User: The target is large ribosomal subunit protein uL23 from Methylobacillus flagellatus: MSALSTQERLLQVILAPQITEKATRVADKYQQIAFRVRTDATKPEIKAAVELVFKVEVDSVTVVNVGGKVKRAGRTFGRRKDWKKAYVSLKPGQEINFAAGE

The starting antibody Fv, numbered sequentially along each chain, is: VH: EVQLVESGGGLVQPGGSLRLSCAASGFTFSKYWMNWVRQAPGKGLEWVGEIRNKANSYTTHYAESVKGRFTISRDDSKNSLYLQMNSLKTEDTAVYYCARLHQNDDYDDYLERRTGPWGQGTTVTVSS VL: DIVMTQTPLSLSVTPGQPASISCKSSQSLLDDDGFLKLNWVLQKPGQSPQRLIYEELMRSSGVPDRFSGSGSGTDFTLKISRVEAEDVGVYYCMQYLDLPTFGQGTKLEIK

Here is the predicted structure of the unmutated complex.
């Protein structure tokens, strides 16, 4: 399909930014931001999506599957769905500032 | 396609009762928490209550304005959501929507967040 | 209950000009996993509400890219970069960190 169809896919790849920074603090020269992404998203798609949405240059992308936790609801148990987390490193001098504060 | 269709609205006197229904189709109804939202004439949206899925024991929660008078139930085998309204007041006059209002807190499949239908609404008029 | 306060309550915009709608919550909408539990909803005249933006930033399917959300834990903004006639309606912010609550709504009109 056209480039427009590809752009529409990329706009759907990033589901939500994780506002809490990673627990571990790495060297100041690395800025790494976590996102929840579609489970069918690939690293190249995640890179392109972040660059499109936030107008930044991405250095690297790492993905992990986050296991769903058992949730207690009264006397019964629910299981949360697994989800995909993307850690996105920006090239030096790049910044995304959307939820810095809380 | 994903659809929610409300029914059961009508004219009722203060103190009366009414039962609303919502028929769901096009998605796995039993997986989702379901909500009722209402809109009084010329006013904004007001959340009425929720009923959670089976994994969350069908737990219900209500807005303070309706607590004790309204009861939400569901029948997953019929893909149906219900709102039983008792002791109706004139301030309950509104269009009532059933909706999948937001993502579940139990971290369900985020791919399903692409759709979140609202029904067309059913009108409830409470007047003497 | 978490109170959602919208400003302005009414907005008249010339077609092609930008629009900005503010929403403030009485407490942070950040959940334990670090996600903001805020949605934006549009109700066009004579229609049922529809979701525009979920979790602050993410456009729902079919929503034009002229719509964008931004903000932090208690202060949120919906922006329309170039208002079109089809954008008329009432815009609501809604939180779902706790039991859902809506802002008062902002009516967008074309001047």
């Amino acid at each position: 399909m056209s480039a427009l169809s590809t752009q529409e896919r990329l706009l759907q790849v990033i589901l939500a930014p994780q506002i809490t920074e990673k627990a571990t603090r790495v060297a100041d020269k690395y800025q790494q931001i976590a996102f929840r992404v579609r489970t069918d998203a690939t690293k190249p798609e995640i890179k392109a999506a972040v660059e499109l949405v936030f107008k930044v240059e991405v250095d690297s992308v790492t993905v992990v599957n986050v296991g769903g936790k058992v949730k207690r609801a009264g006397r019964t148990f629910g299981r949360r769905k697994d989800w995909k987390k993307a850690y996105v490193s920006l090239k030096p001098g790049q910044e995304i500032n959307f939820a810095a504060g809380e | 396609e994903v659809q929610l269709v409300e029914s059961g609205g009508g004219l009722v006197q203060p103190g009366g009762s009414l039962r609303l229904s919502c028929a769901a189709s096009g998605f796995t109804f039993s997986k989702y928490w379901m909500n009722w939202v209402r809109q009084a004439p010329g006013k904004g949206l007001e959340w009425v209550g929720e009923i959670r899925n089976k994994a969350n024991s069908y737990t219900t929660h209500y807005a303070e304005s309706v607590k004790g008078r309204f009861t939400i139930s569901r029948d997953d085998s019929k893909n149906s959501l219900y709102l039983q309204m008792n002791s109706l007041k004139t301030e309950d006059t509104a269009v009532y929507y059933c909706a999948r209002l937001h993502q579940n807190d139990d971290y369900d499949d985020y791919l399903e967040r692409r759709t979140g239908p609202w029904g067309q609404g059913t009108t409830v008029t409470v007047s003497s | 209950d978490i109170v959602m306060t919208q400003t302005p309550l009414s907005l008249s915009v010339t077609p092609g000009q930008p629009a900005s709608i503010s929403c403030k919550s009485s407490q942070s909408l950040l959940d334990d996993d670090g996600f903001l539990k805020l949605n934006w909803v549009l109700q066009k005249p004579g229609q049922s509400p529809q979701r525009l933006i979920y979790e602050e930033l993410m456009r729902s399917s079919g929503v034009p890219d002229r719509f964008s959300g931004s903000g932090s834990g208690t202060d949120f903004t919906l922006k329309i970069s170039r208002v079109e006639a089809e954008d008329v309606g009432v815009y609501y912010c809604m939180q779902y960190l706790d039991l859902p609550t809506f802002g008062q709504g902002t009516k967008l009109e074309i001047k």

Advisor: Every structure and outcome discussed here is computed rather than measured.

User: The first mutant is heavy-chain Y107D, at a CDR-H3 tyrosine with no consistent target contact. What is the expected effect on binding?

Advisor: It is expected to diminish binding, so the starting design remains the parent. The mutant has no reliable modelled pose, and the contacts do not explain the loss.

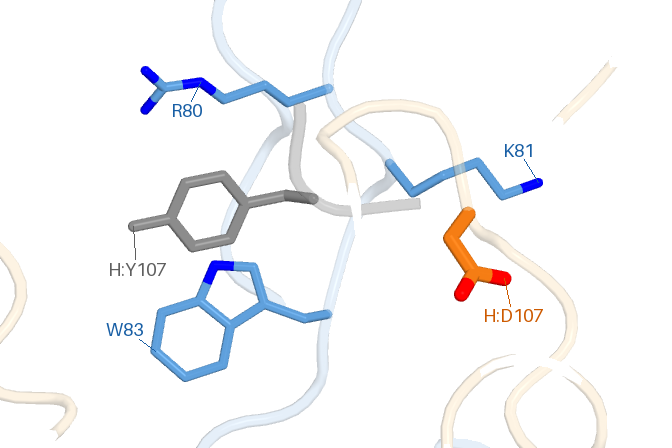
Heavy-chain Y107D is overlaid on the parent's pose near target R80, K81 and W83, with the old side chain gray, the new one orange and target residues blue. Only one of the repeated predictions is pictured each time, with dashes for its possible hydrogen bonds; the discussion ignores those that don't recur across predictions.

User: Light-chain L57 in CDR-L2 rests against target P17 and F98. True or false: relative to the parent, L57N would favor binding.

Advisor: False; it is predicted to disfavor binding strongly, and the parent stays. No dependable pose emerges. Proline and phenylalanine offer a nonpolar surface, which probably suits leucine much better than a polar amide.

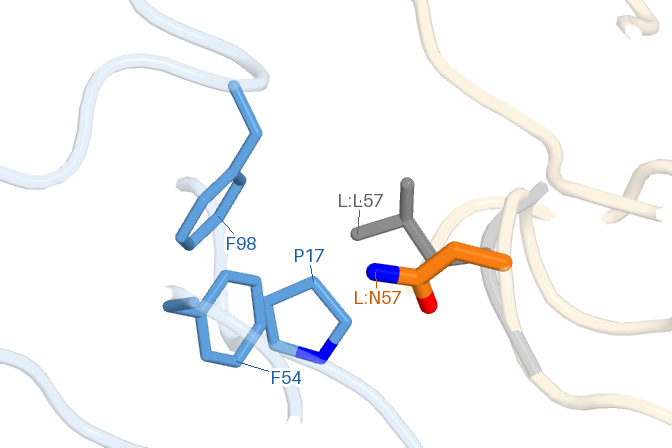
Light-chain L57N is overlaid on the parent's pose beside target P17, F54 and F98.

User: Its neighbor, light-chain M58, touches target I14, L15 and A16. Is binding stronger or weaker with M58F?

Advisor: Weaker in the prediction, so methionine is kept. The mutant cannot be placed with confidence. A flexible methionine may follow this stretch of the target in a way that a rigid ring cannot.

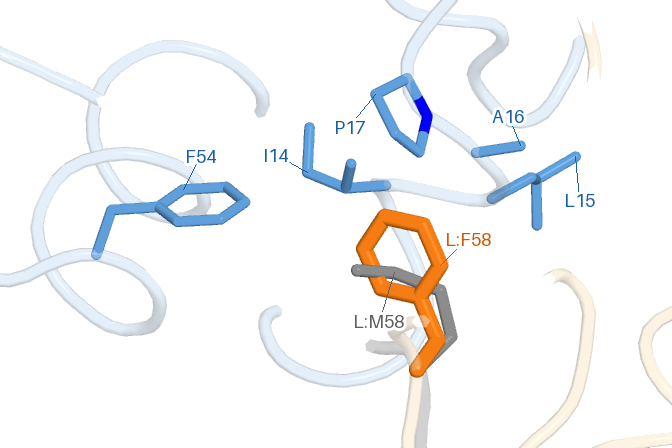
Light-chain M58F is shown with target I14, L15, A16, P17 and F54.

User: Heavy-chain R114 in CDR-H3 only grazes target Q12. Explain what R114E does to binding.

Advisor: It leaves predicted binding about unchanged and is not carried forward. The glutamate has no lasting target contact. Elsewhere, heavy-chain D105 gains a backbone-to-backbone hydrogen bond with target K81, and heavy-chain Y107 a hydrogen bond to target R36. Position 114 seems too peripheral for its charge to matter much.

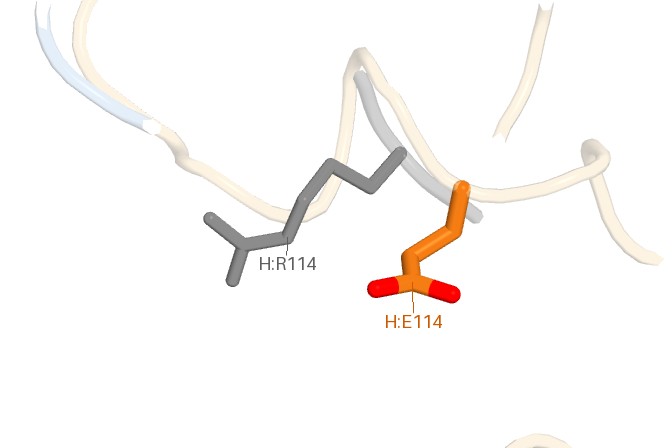
Heavy-chain R114E is shown with the parent overlaid on the mutant's pose and no target residue near enough to draw.

User: Light-chain F35 in CDR-L1 nestles against target A16, P17, Q18, R36 and W83. Tighter or looser binding after F35N?

Advisor: Much looser, as modelled, and the parent stands. There is no trustworthy pose for the mutant. The phenyl ring covers a broad patch that a small, polar asparagine probably cannot fill.

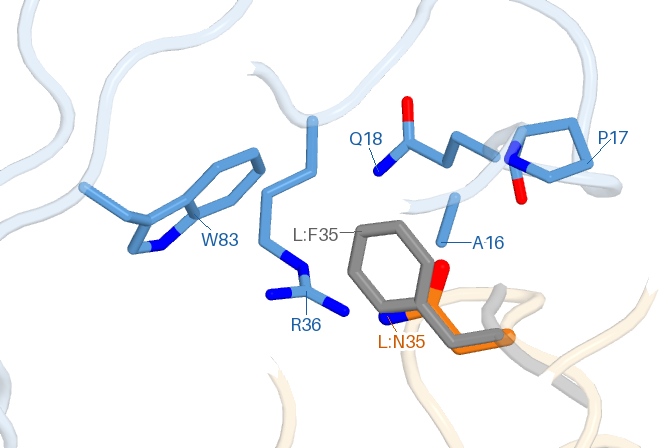
Light-chain F35N is overlaid on the parent's pose among target A16, P17, Q18, R36 and W83.

User: Light-chain L30, also in CDR-L1, leans on target I19. Should L30D be considered a gain-of-binding substitution?

Advisor: No, it is predicted to lose a great deal of binding, so leucine stays. The mutant's placement is uncertain. A carboxylate beside isoleucine would likely give up both hydrophobic contact and some of its hydration.

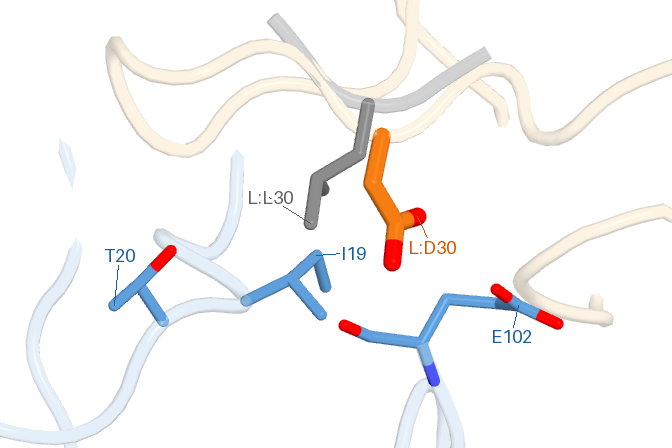
Light-chain L30D is overlaid on the parent's pose near target I19, T20 and E102.

User: Back at light-chain L57, which contacts target P17 and F98, what is the expected effect of L57W?

Advisor: It is expected to diminish binding and is set aside. No reliable pose is found. Since asparagine also fares poorly, the site may need leucine's size and shape as well as its nonpolar character.

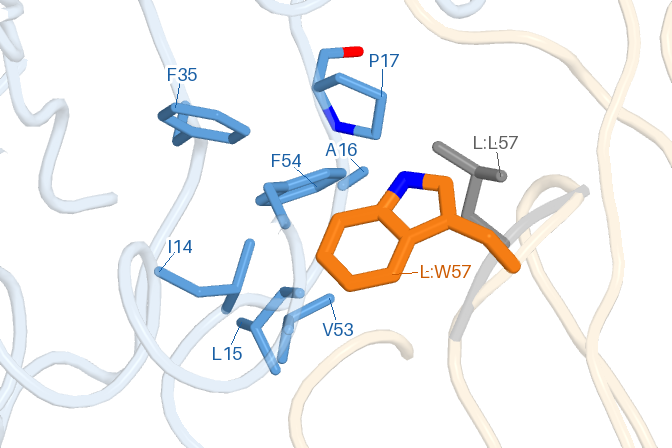
Light-chain L57W is overlaid on the parent's pose near target residues including I14, P17, V53 and F54.

User: Heavy-chain R52 in CDR-H2 makes no persistent contact with the target. True or false: R52M would favor binding.

Advisor: True, by a large predicted margin, and this mutant becomes the parent. M52 lies against target R75 and T76. Heavy-chain W33 now meets target T76 too, while heavy-chain E50 packs against target R75 and forms a salt bridge with it. The old arginine may have repelled R75, whereas neutral methionine lets that target loop settle in.

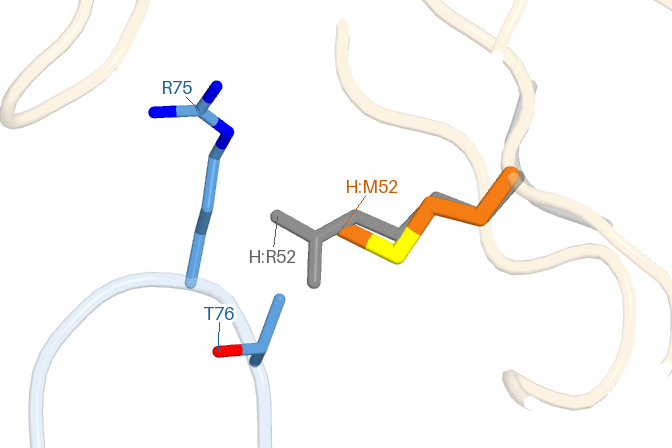
Heavy-chain R52M is shown with target R75 and T76, with the earlier binder overlaid on the mutant's pose.

User: In this parent, heavy-chain H102 in CDR-H3 hydrogen-bonds to target R75. Is the H102Y mutant's binding stronger or weaker?

Advisor: Weaker, by prediction, so histidine remains. Tyrosine still hydrogen-bonds to R75. Heavy-chain D108 gains a salt bridge with target R36 and heavy-chain Y110 gains hydrogen bonds to target T39, but heavy-chain Y107 loses its packing against R36. The larger ring may shift CDR-H3 at a cost that the added polar contacts do not repay.

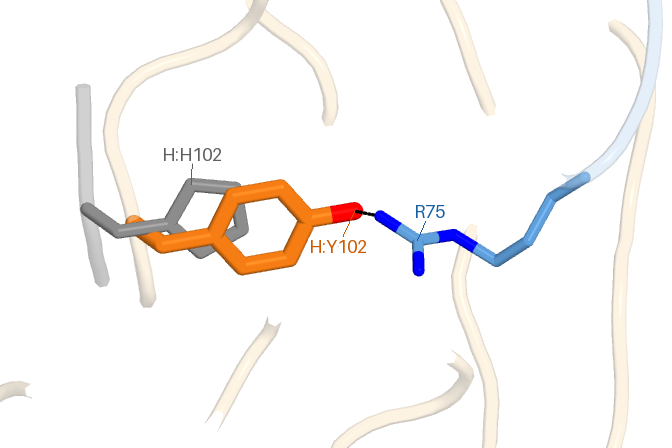
Heavy-chain H102Y is shown beside target R75.

User: Heavy-chain E50 in CDR-H2 has that packing contact and salt bridge with target R75. Explain what E50D does to binding.

Advisor: It severely impairs modelled binding, and glutamate is retained. Aspartate has no stable target contact, and R75 also loses its contacts with heavy-chain M52 and H102 and light-chain D98. New contacts, including heavy-chain H61 with the R75 backbone and heavy-chain N104 with target K71, do not compensate. The charge is the same, so aspartate is probably just too short to hold R75 in place.

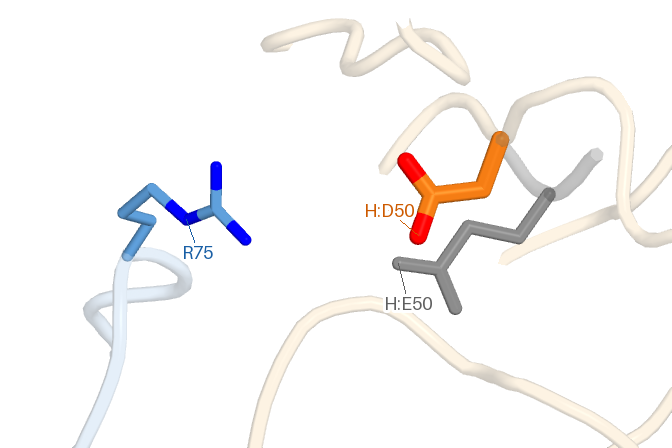
Heavy-chain E50D is shown beside target R75.

User: Light-chain E55 in CDR-L2 touches target A16 and forms a salt bridge with target R36. Tighter or looser after E55I?

Advisor: Tighter, as computed, so it joins heavy-chain R52M in the new parent. Isoleucine makes no consistent target contact, which leaves the gain unexplained by contacts. Possibly, partly burying the glutamate costs more than its salt bridge returns.

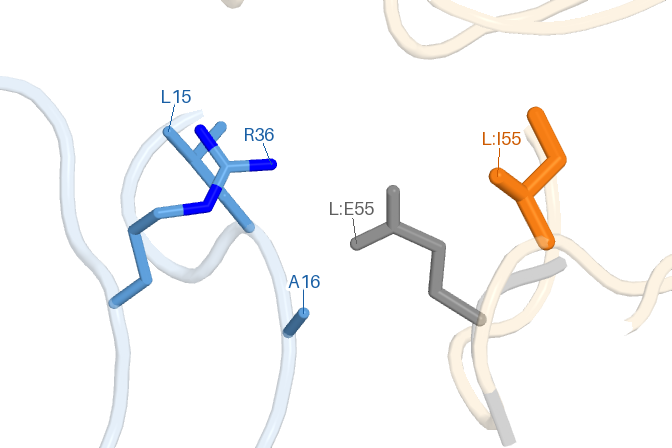
Light-chain E55I is shown with target L15, A16 and R36.

User: Light-chain L99 in CDR-L3 sits against target R75. Does L99Y count as a gain of binding?

Advisor: No, the predicted effect is about neutral, and the parent is unchanged. Tyrosine also rests against R75, suggesting that either side chain can supply the surface needed here.

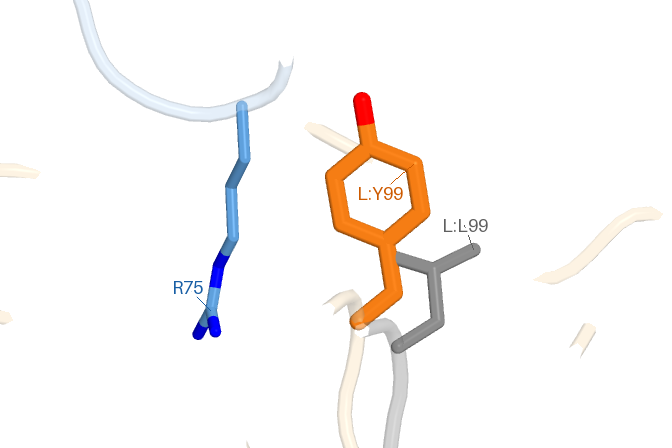
Light-chain L99Y is shown next to target R75.

User: Heavy-chain L111 in CDR-H3 lies against target R38. What effect is expected from L111H?

Advisor: Essentially none is expected, so leucine stays. Histidine has no lasting target contact. Target R36 gains a salt bridge with light-chain E56 but also sits near the like charge of heavy-chain R113, and light-chain D32 and D33 lose contacts with target K69. These shifts may offset each other, or the R38 contact may simply matter little.

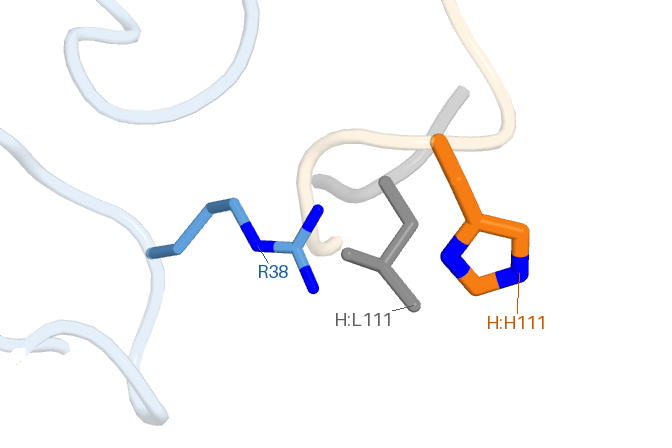
Heavy-chain L111H is shown with target R38.

User: Light-chain L57 now touches target I19 as well as P17 and F98. True or false: L57F would favor binding.

Advisor: False; predicted binding falls sharply, and the parent is kept. Phenylalanine contacts target P17, F54 and F98, but not I19. Light-chain M58 loses its packing with target P17 and F54, and light-chain G71 loses its backbone hydrogen bond with target F98. The ring probably crowds its neighbors, consistent with a site that prefers leucine to both asparagine and tryptophan.

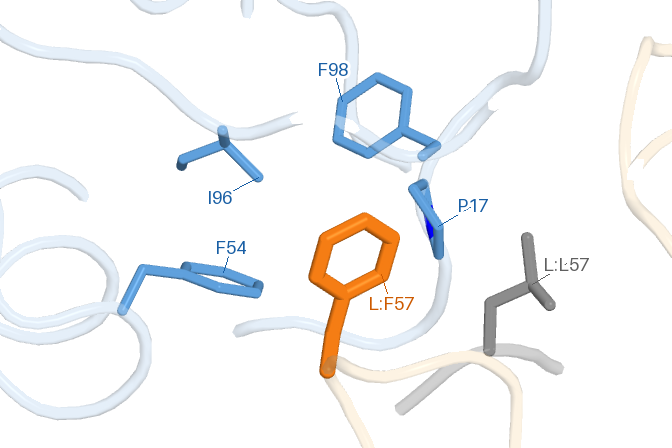
Light-chain L57F is shown with target P17, F54, I96 and F98, with the parent overlaid on the mutant's pose.

User: Returning to heavy-chain L111 and its contact with target R38, is binding stronger or weaker with L111T?

Advisor: Neither; it is predicted to be about equal, and the substitution is not adopted. Threonine keeps the R38 contact, while light-chain Y96 loses a backbone hydrogen bond to target R75. Together with the histidine mutant, this suggests a tolerant position.

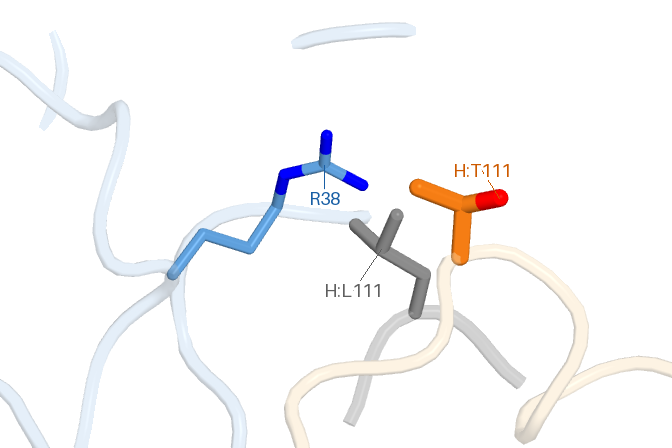
Heavy-chain L111T is shown with target R38.

User: Light-chain F35 still contacts target A16, P17, Q18, R36 and W83. Explain what F35H does to binding.

Advisor: It greatly impairs predicted binding, so phenylalanine stays. The mutant yields no dependable pose. Histidine is aromatic but smaller and more polar, so, as with asparagine, the likely problem is too little hydrophobic surface.

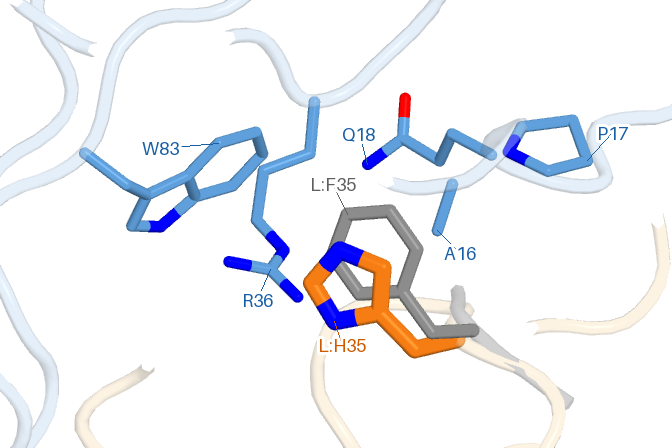
Light-chain F35H is overlaid on the parent's pose among target A16, P17, Q18, R36 and W83.

User: Heavy-chain N56 in CDR-H2 just brushes target T76 and F77. Tighter or looser after N56D?

Advisor: Looser in the prediction, and the parent stands. Aspartate makes no consistent target contact. Heavy-chain D108 gains a hydrogen bond to target T39, and light-chain D33 loses its packing against target K69. These changes offer no clear explanation.

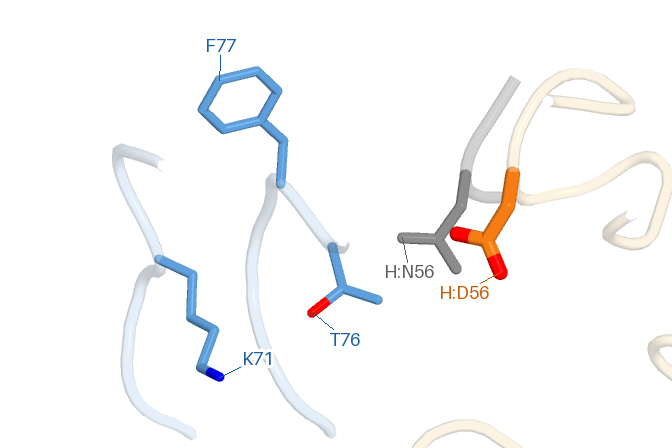
Heavy-chain N56D is shown near target K71, T76 and F77.

User: Which design is best overall?

Advisor: The one carrying heavy-chain R52M and light-chain E55I. It is predicted to bind far better than the starting design, with moderate confidence in the modelled interface. Its sequence is: VH: EVQLVESGGGLVQPGGSLRLSCAASGFTFSKYWMNWVRQAPGKGLEWVGEIMNKANSYTTHYAESVKGRFTISRDDSKNSLYLQMNSLKTEDTAVYYCARLHQNDDYDDYLERRTGPWGQGTTVTVSS VL: DIVMTQTPLSLSVTPGQPASISCKSSQSLLDDDGFLKLNWVLQKPGQSPQRLIYIELMRSSGVPDRFSGSGSGTDFTLKISRVEAEDVGVYYCMQYLDLPTFGQGTKLEIK

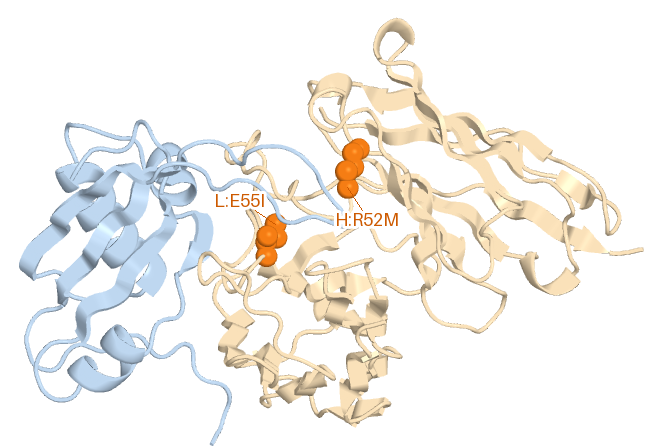
The whole final complex is shown with the target pale blue, the binder pale orange, and heavy-chain M52 and light-chain I55 as orange spheres.

User: What does this target want from a binder?

Advisor: The predictions favor closely fitted nonpolar side chains against the target surface around I14 to I19, F54, W83 and F98. On the light chain, that means leucine at 30 and 57, phenylalanine at 35 and flexible methionine at 58. Nearby, light-chain 55 does better as isoleucine than as glutamate, despite losing a salt bridge.

They also favor a cradle for target R75 and T76, built on the heavy chain from neutral methionine at 52, a glutamate long enough to reach R75 at 50, and histidine rather than tyrosine at 102. Heavy-chain Y107, which ends up against target R36, R80 and W83, is preferred to aspartate. Light-chain D32 and D33 and heavy-chain D105 form modelled salt bridges with target R80, though no mutant tests them. Heavy-chain 111 and 114 and light-chain 99 tolerate the substitutions tried, without gain.

The predictions disfavor polar replacements at light-chain 30, 35 and 57, and aromatic rings at light-chain 57 and 58. On the heavy chain, they disfavor arginine at 52 and aspartate at 50 or 56.